Side-chain swaps in a minibinder against an Aquimarina SnoaL-like protein

The target was a SnoaL-like protein from an unclassified Aquimarina, possibly a single domain of it. The site lay mainly across its β-strands, where hydrophobic side chains mixed with polar and basic ones, and extended into neighboring loops.

Target sequence: MKKKPQEVFEDHLKAIEALNPIAVMDNYAADALFVTPEGTYKGKKEILKFYKKILPKLKNFDAKSIRQSMCSNIINLIWFVKNRNVETDIYIIINEKIQYQRCSGIIK

Starting binder, 69 residues in three helices: ESYEEIYERFFERMKPIAKKFGLDEEELEKMAEQLFEEAMSQNLSPEKLKRLFDELEKMFENALKEYLQ

All structures were computed, and every binding outcome was inferred from them rather than measured. Each variant carried swaps in the binder and was compared with the working design, the best one up to that point. Only variants that improved on it were carried forward.

With the starting binder as the baseline, L23→R/N43→I/A63→G sharply lowered predicted affinity. In the loops, R23 stayed against target M70 and added a hydrogen bond to the target S69 backbone, while the I43 backbone bonded to target R84. In helix 3, G63 lost most of alanine's packing on target I90. Glycine may also have weakened the helix, but no swap was isolated.

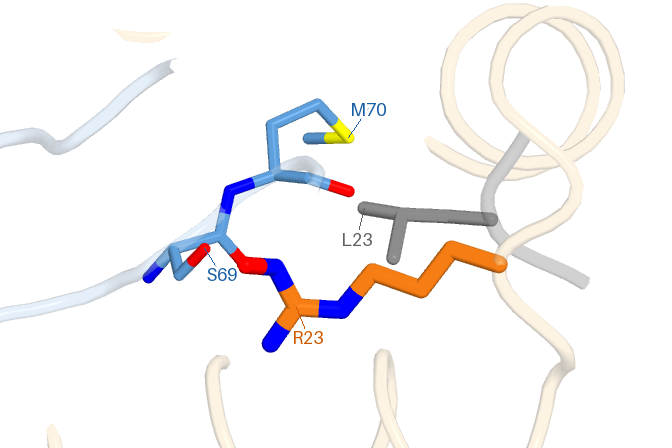
L23→R beside target S69 and M70, with the old side chain gray, the new one orange and target residues blue. Here and below, any dashes link polar atoms that lie close in one sampled model; the text counts only contacts that most of the models share.

K48→E, in helix 3, underperformed the working design in the predictions. Lysine had hydrogen-bonded to the target R84 backbone and lain against target V86, I107 and K108. The shorter, oppositely charged glutamate held no stable contact, which probably loosened this edge of the interface.

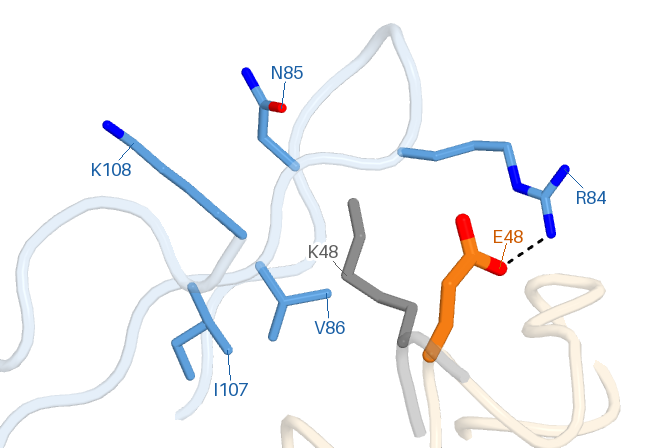
K48→E with target R84, V86, I107 and K108.

For A18→K/E38→K/R51→Q, predicted binding deteriorated greatly, and the binder could not be placed reliably. A18 in helix 1 had only grazed target M70, but E38 in helix 2 had formed a salt bridge with target K64, and R51 in helix 3 had bonded to the target K108 backbone. Charge reversal beside a target lysine was one plausible cause.

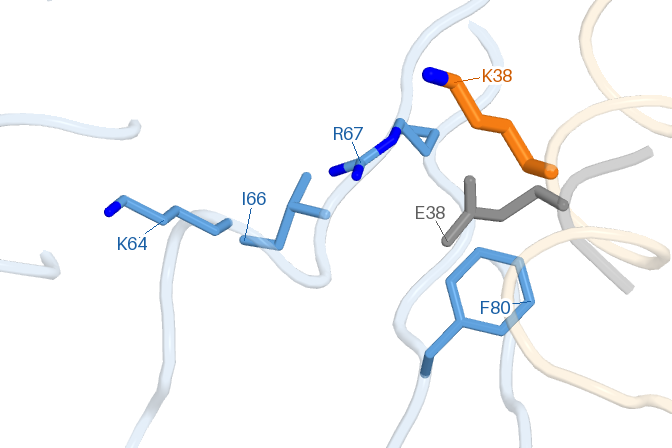
E38→K with target K64, I66, R67 and F80.

With F60→D in helix 3, binding was expected to decrease steeply, and no dependable complex emerged. The phenylalanine ring had covered target M70, N76 and I90. A small carboxylate, costly to remove from water, probably suited this largely nonpolar patch poorly.

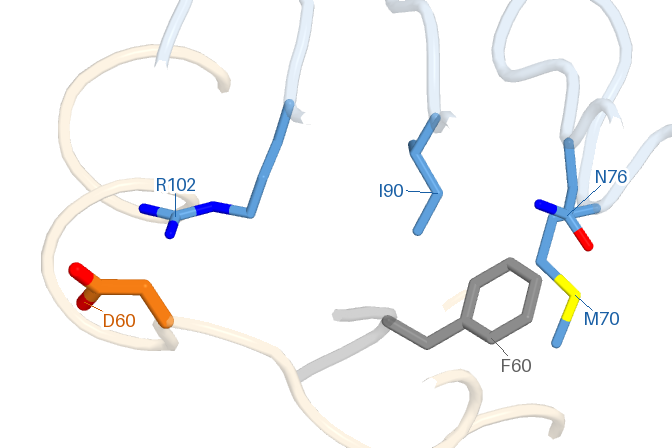
F60→D laid onto the earlier design's pose, with target M70, N76, I90 and R102.

Our calculations indicated that M59→L was roughly neutral toward complex formation. From helix 3, leucine retained methionine's contacts with target T88, D89, I90, R102 and C103, dropping only target S104. A hydrophobic side chain of similar size apparently served about as well, but the swap was not kept.

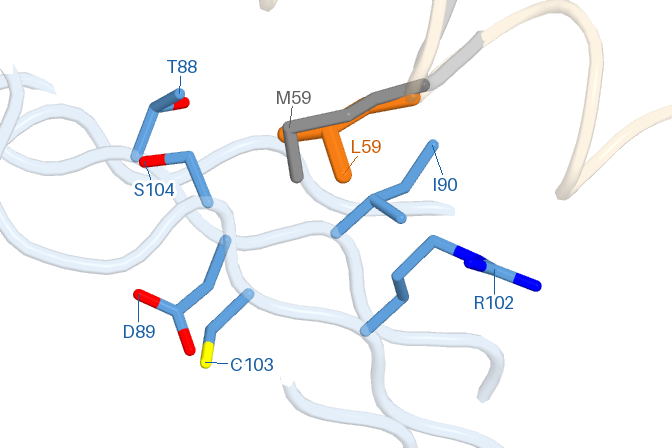
M59→L with target T88, D89, I90, R102, C103 and S104.

E38→A/L52→M/L56→S was predicted to be highly detrimental to binding, leaving the binder's placement uncertain. Alanine could not form E38's salt bridge with target K64. In helix 3, L52 had rested on target V86 and I107, and L56 on target T88. Lost charge pairing and reduced nonpolar bulk may both have contributed.

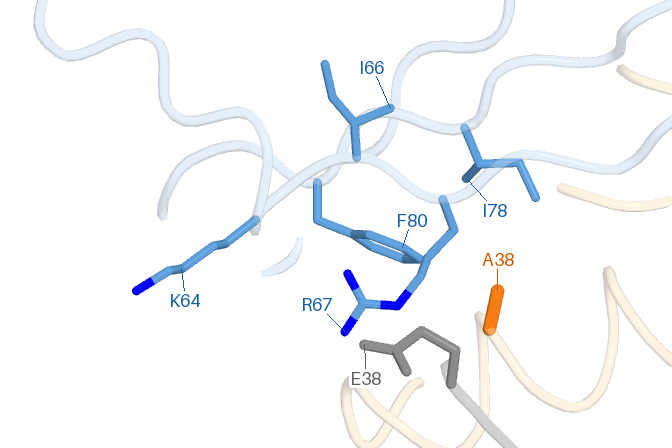
E38→A with target K64, I66, R67, I78 and F80.

Relative to the working design, L23→D lowered predicted affinity. Aspartate still touched target M70 and gained a hydrogen bond to the target C71 backbone, but binder F21 and M31 came away from target M70. Both charged replacements at position 23 thus appeared in poorer variants, suggesting that an extra hydrogen bond did not repay placing charge beside the target methionine.

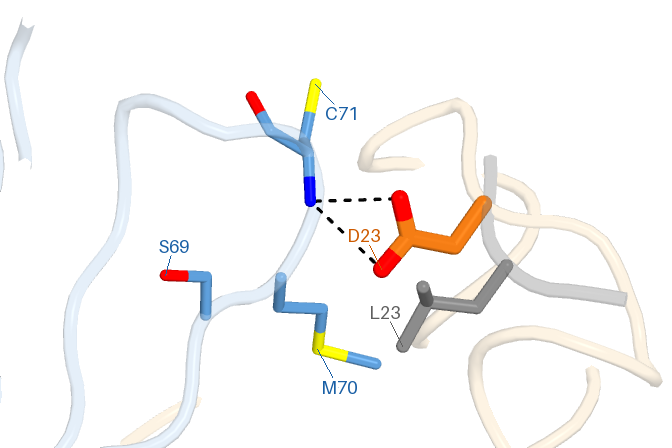
L23→D with target S69, M70 and C71.

Q42→M/K48→Y/L56→Q roughly matched the working design in predicted binding and was not carried forward. In helix 2, M42 extended its contacts beyond target F80 to target R67, I78 and V86. Y48 bonded to the backbone of target I107 instead of R84, and Q56 replaced packing with hydrogen bonds to target N76 and T88. The binder shifted, however, and contacts lost by its F21 and L23 may have offset these gains.

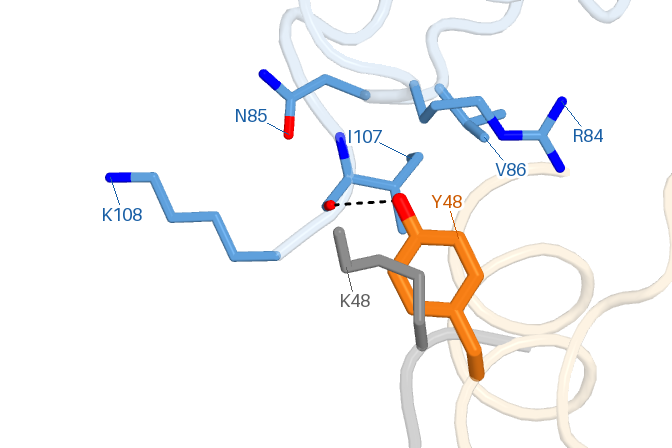
K48→Y with target R84, V86, I107 and K108.

For M59→F/A63→H/E66→D, modelled binding deteriorated severely, with no trustworthy arrangement of the two chains. Along helix 3, M59 and A63 had both touched target I90, and E66 had lain against target Y100. Two new rings may have crowded the sheet, although their effects could not be separated from that of the shortened acid.

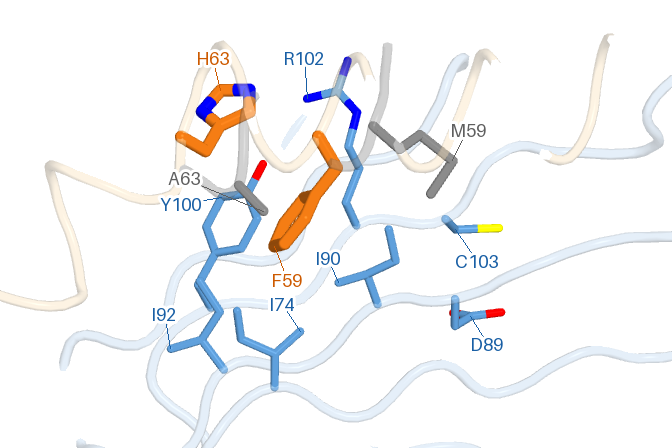
M59→F and A63→H with target I74, I90, I92, Y100 and R102.

With M59→N, binding was expected to increase, and this variant became the working design. Asparagine covered less of the sheet than methionine but stayed against target I90 and R102, and it hydrogen-bonded to target R102 and the target T88 backbone. Its small amide probably satisfied polar groups that neither methionine nor leucine could. The binder also shifted, bringing its M31 to target S69 and C71 while its F21 and L23 left target M70.

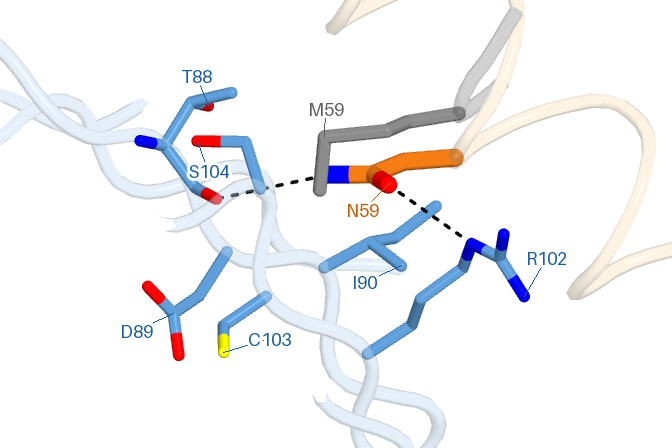
M59→N with target T88, D89, I90, R102, C103 and S104.

Our calculations indicated that E27→D/Q34→K/Q42→E, all in helix 2, favored complex formation, and the three swaps joined N59 in the working design. D27 remained marginal near target C71, while K34 lay against target S69 without glutamine's hydrogen bonds. E42 kept the contact with target F80, added a salt bridge to target R67 and bonded through its backbone to target R84. The new charge pair was a plausible source of the gain, but no swap was tested alone.

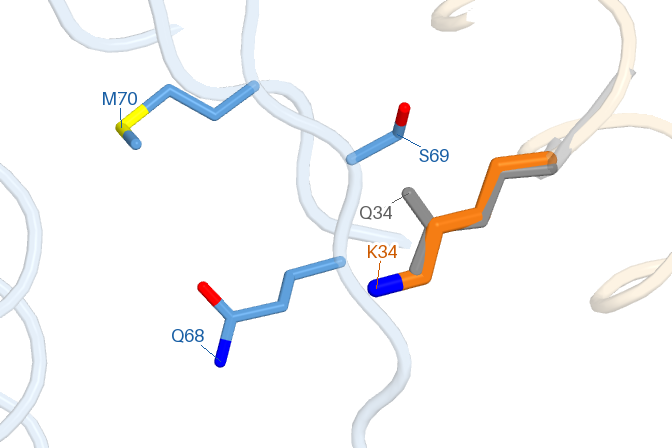
Q34→K with target Q68, S69 and M70.

M31→Q, in helix 2, was predicted to be strongly detrimental to binding. Methionine had spanned target S69, M70 and C71. Glutamine hydrogen-bonded to the target M70 backbone but lost the target C71 contact and the backbone bond to target S69, and binder K34 and L35 also lost packing. This patch apparently preferred a nonpolar side chain.

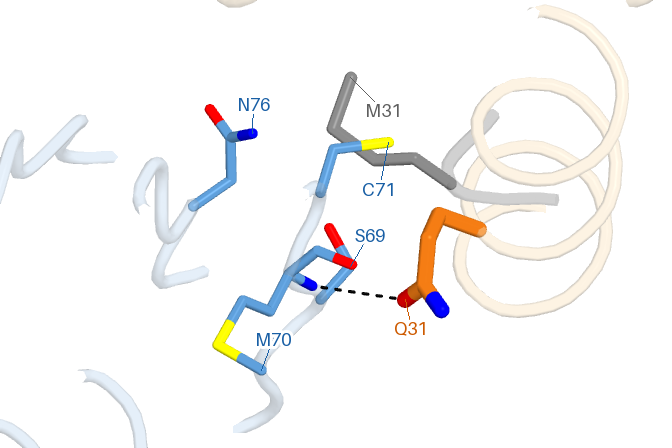
M31→Q with target S69, M70, C71 and N76.

Against the working design, E55→K in helix 3 lowered computed affinity. Glutamate had rested on target S104 and I107. Lysine left the latter, forming a salt bridge with target E87 and a hydrogen bond to the target V86 backbone. Binder M31 and L35 lost packing at the same time, which may have outweighed the new bonds.

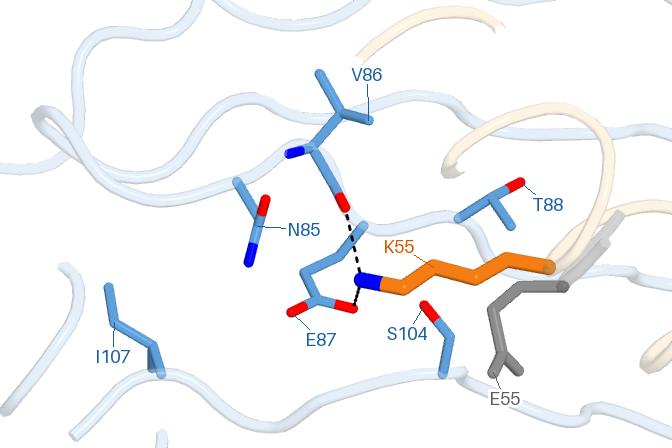
E55→K with target V86, E87, S104 and I107.

R51→N/L64→N/E66→N, all in helix 3, fell short of the working design in the predictions. N51 preserved the bond to the target K108 backbone, N66 still met target L33 and Y100, and N64 lost only a glancing contact with target I74. These local changes explained little. Asparagine's low helix propensity might have mattered, as might contacts lost by binder M31 and K48.

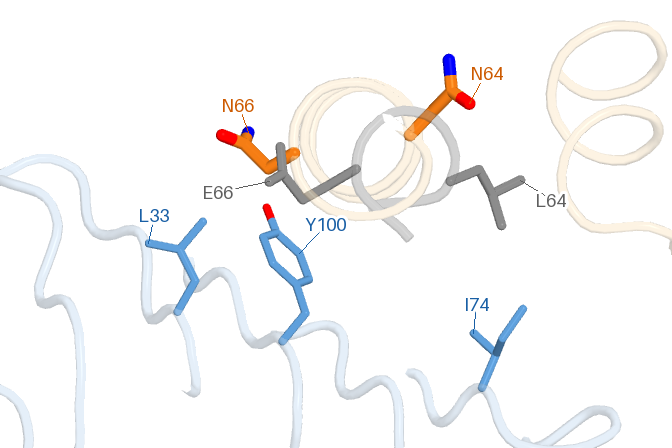
E66→N and L64→N with target L33, I74 and Y100.

For M31→Q/L35→I/E55→K, predicted binding deteriorated greatly. The binder shifted, so that Q31 and I35 in helix 2 met target Q68 instead of S69, and binder E38 lost the salt bridge it had by then formed with target R67. K55 again paired with target E87. Since M31→Q and E55→K had each fared poorly alone, the effect of L35→I remained unknown.

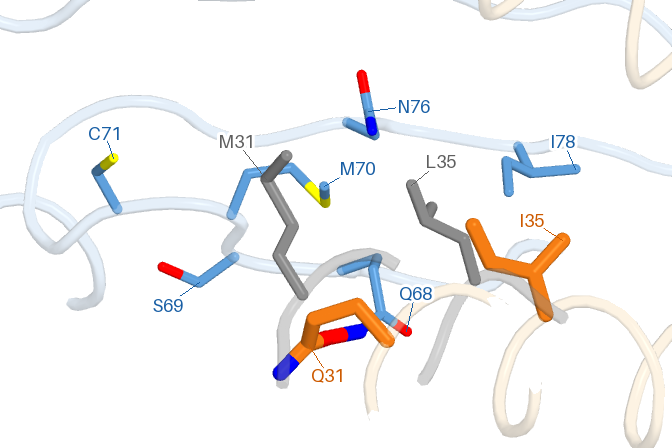
M31→Q and L35→I with target Q68, S69, M70, C71, N76 and I78.

When K48→E was tried on the updated working design, binding was expected to decrease sharply. Glutamate merely brushed target I106 and K108, giving up lysine's packing and its bond to the target R84 backbone. Nearby, binder L52 lost target T88 and I107, again suggesting that lysine helped seat this end of helix 3.

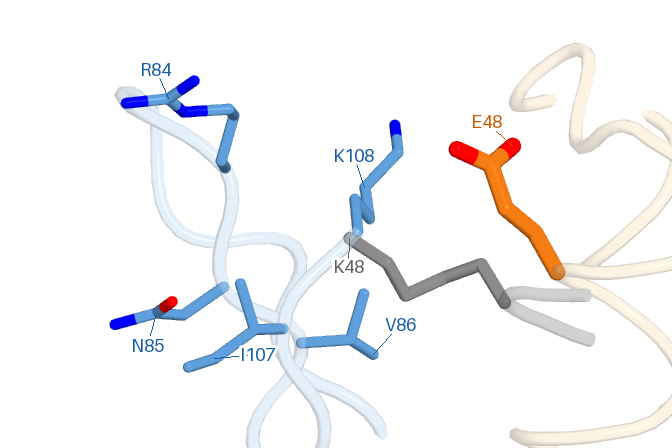
K48→E with target R84, N85, V86, I107 and K108.

Our calculations indicated that E1→P, at the binder's N-terminus, disfavored complex formation. Neither residue made lasting contact with the target, so the interface did not explain the result.

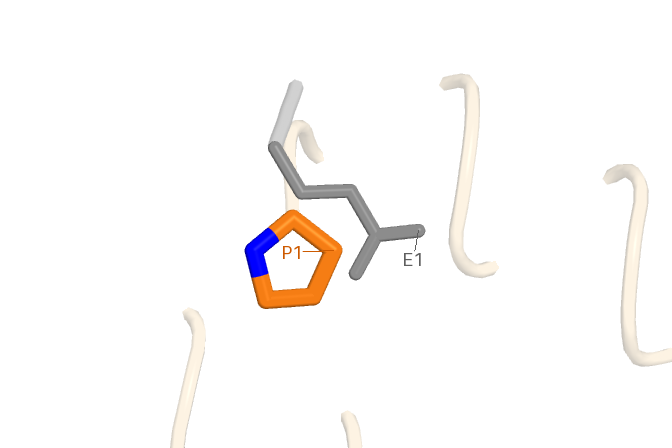
E1→P, with no target residue close enough to be drawn.

M31→Q/K48→E/E55→K was predicted to be very unfavorable for binding. Q31 retained only target M70, and binder K34 and L35 came away from target S69. E48 and K55 formed salt bridges with target R84 and E87, respectively, but these apparently could not replace the lost packing. Each swap had also lowered predicted binding alone.

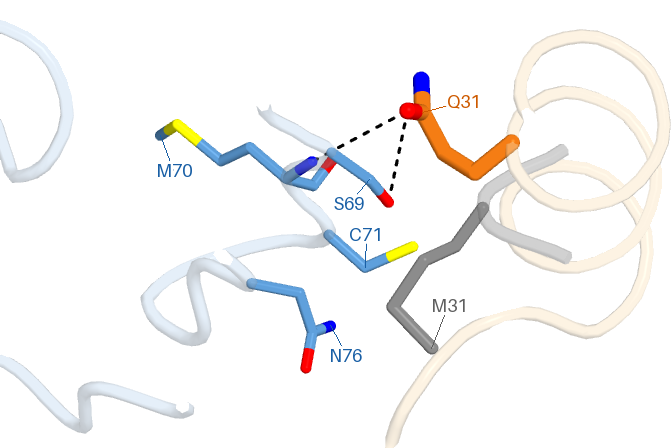
M31→Q with target S69, M70, C71 and N76.

The best design overall carried E27→D/Q34→K/Q42→E/M59→N. Its predicted binding was far better than that of the starting binder, and its interface was modelled with confidence.

Final binder sequence: ESYEEIYERFFERMKPIAKKFGLDEEDLEKMAEKLFEEAMSENLSPEKLKRLFDELEKNFENALKEYLQ

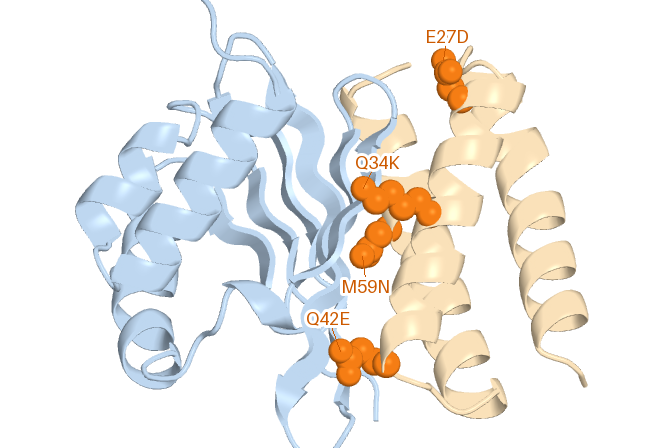
The whole final complex, with the target pale blue, the binder pale orange and side chains that differ from the start as orange spheres.

The predictions favored an interface carried by binder helices 2 and 3, with nonpolar side chains on the target's strands. M31 covered target S69 to C71, F60 and the small A63 met target I90, and L35, L52 and L56 lay around target N76, I78 and T88. Of these, positions 31 and 60 had support from single swaps. The favored polar residues were a small amide at 59 for target T88 and R102, a long hydrogen-bond donor such as lysine at 48 for the target R84 backbone, and glutamate rather than lysine at 55. Acids at 38 and 42 paired with target R67, though they were changed only alongside other swaps.

The predictions disfavored aspartate at binder positions 23 and 60, glutamine at 31, and charge reversal at 48 or 55. Combinations that removed the acid at 38 or placed rings at 59 and 63 also fared badly. New hydrogen bonds and salt bridges often failed to improve predicted binding when they came at the expense of packing by binder M31 and L35.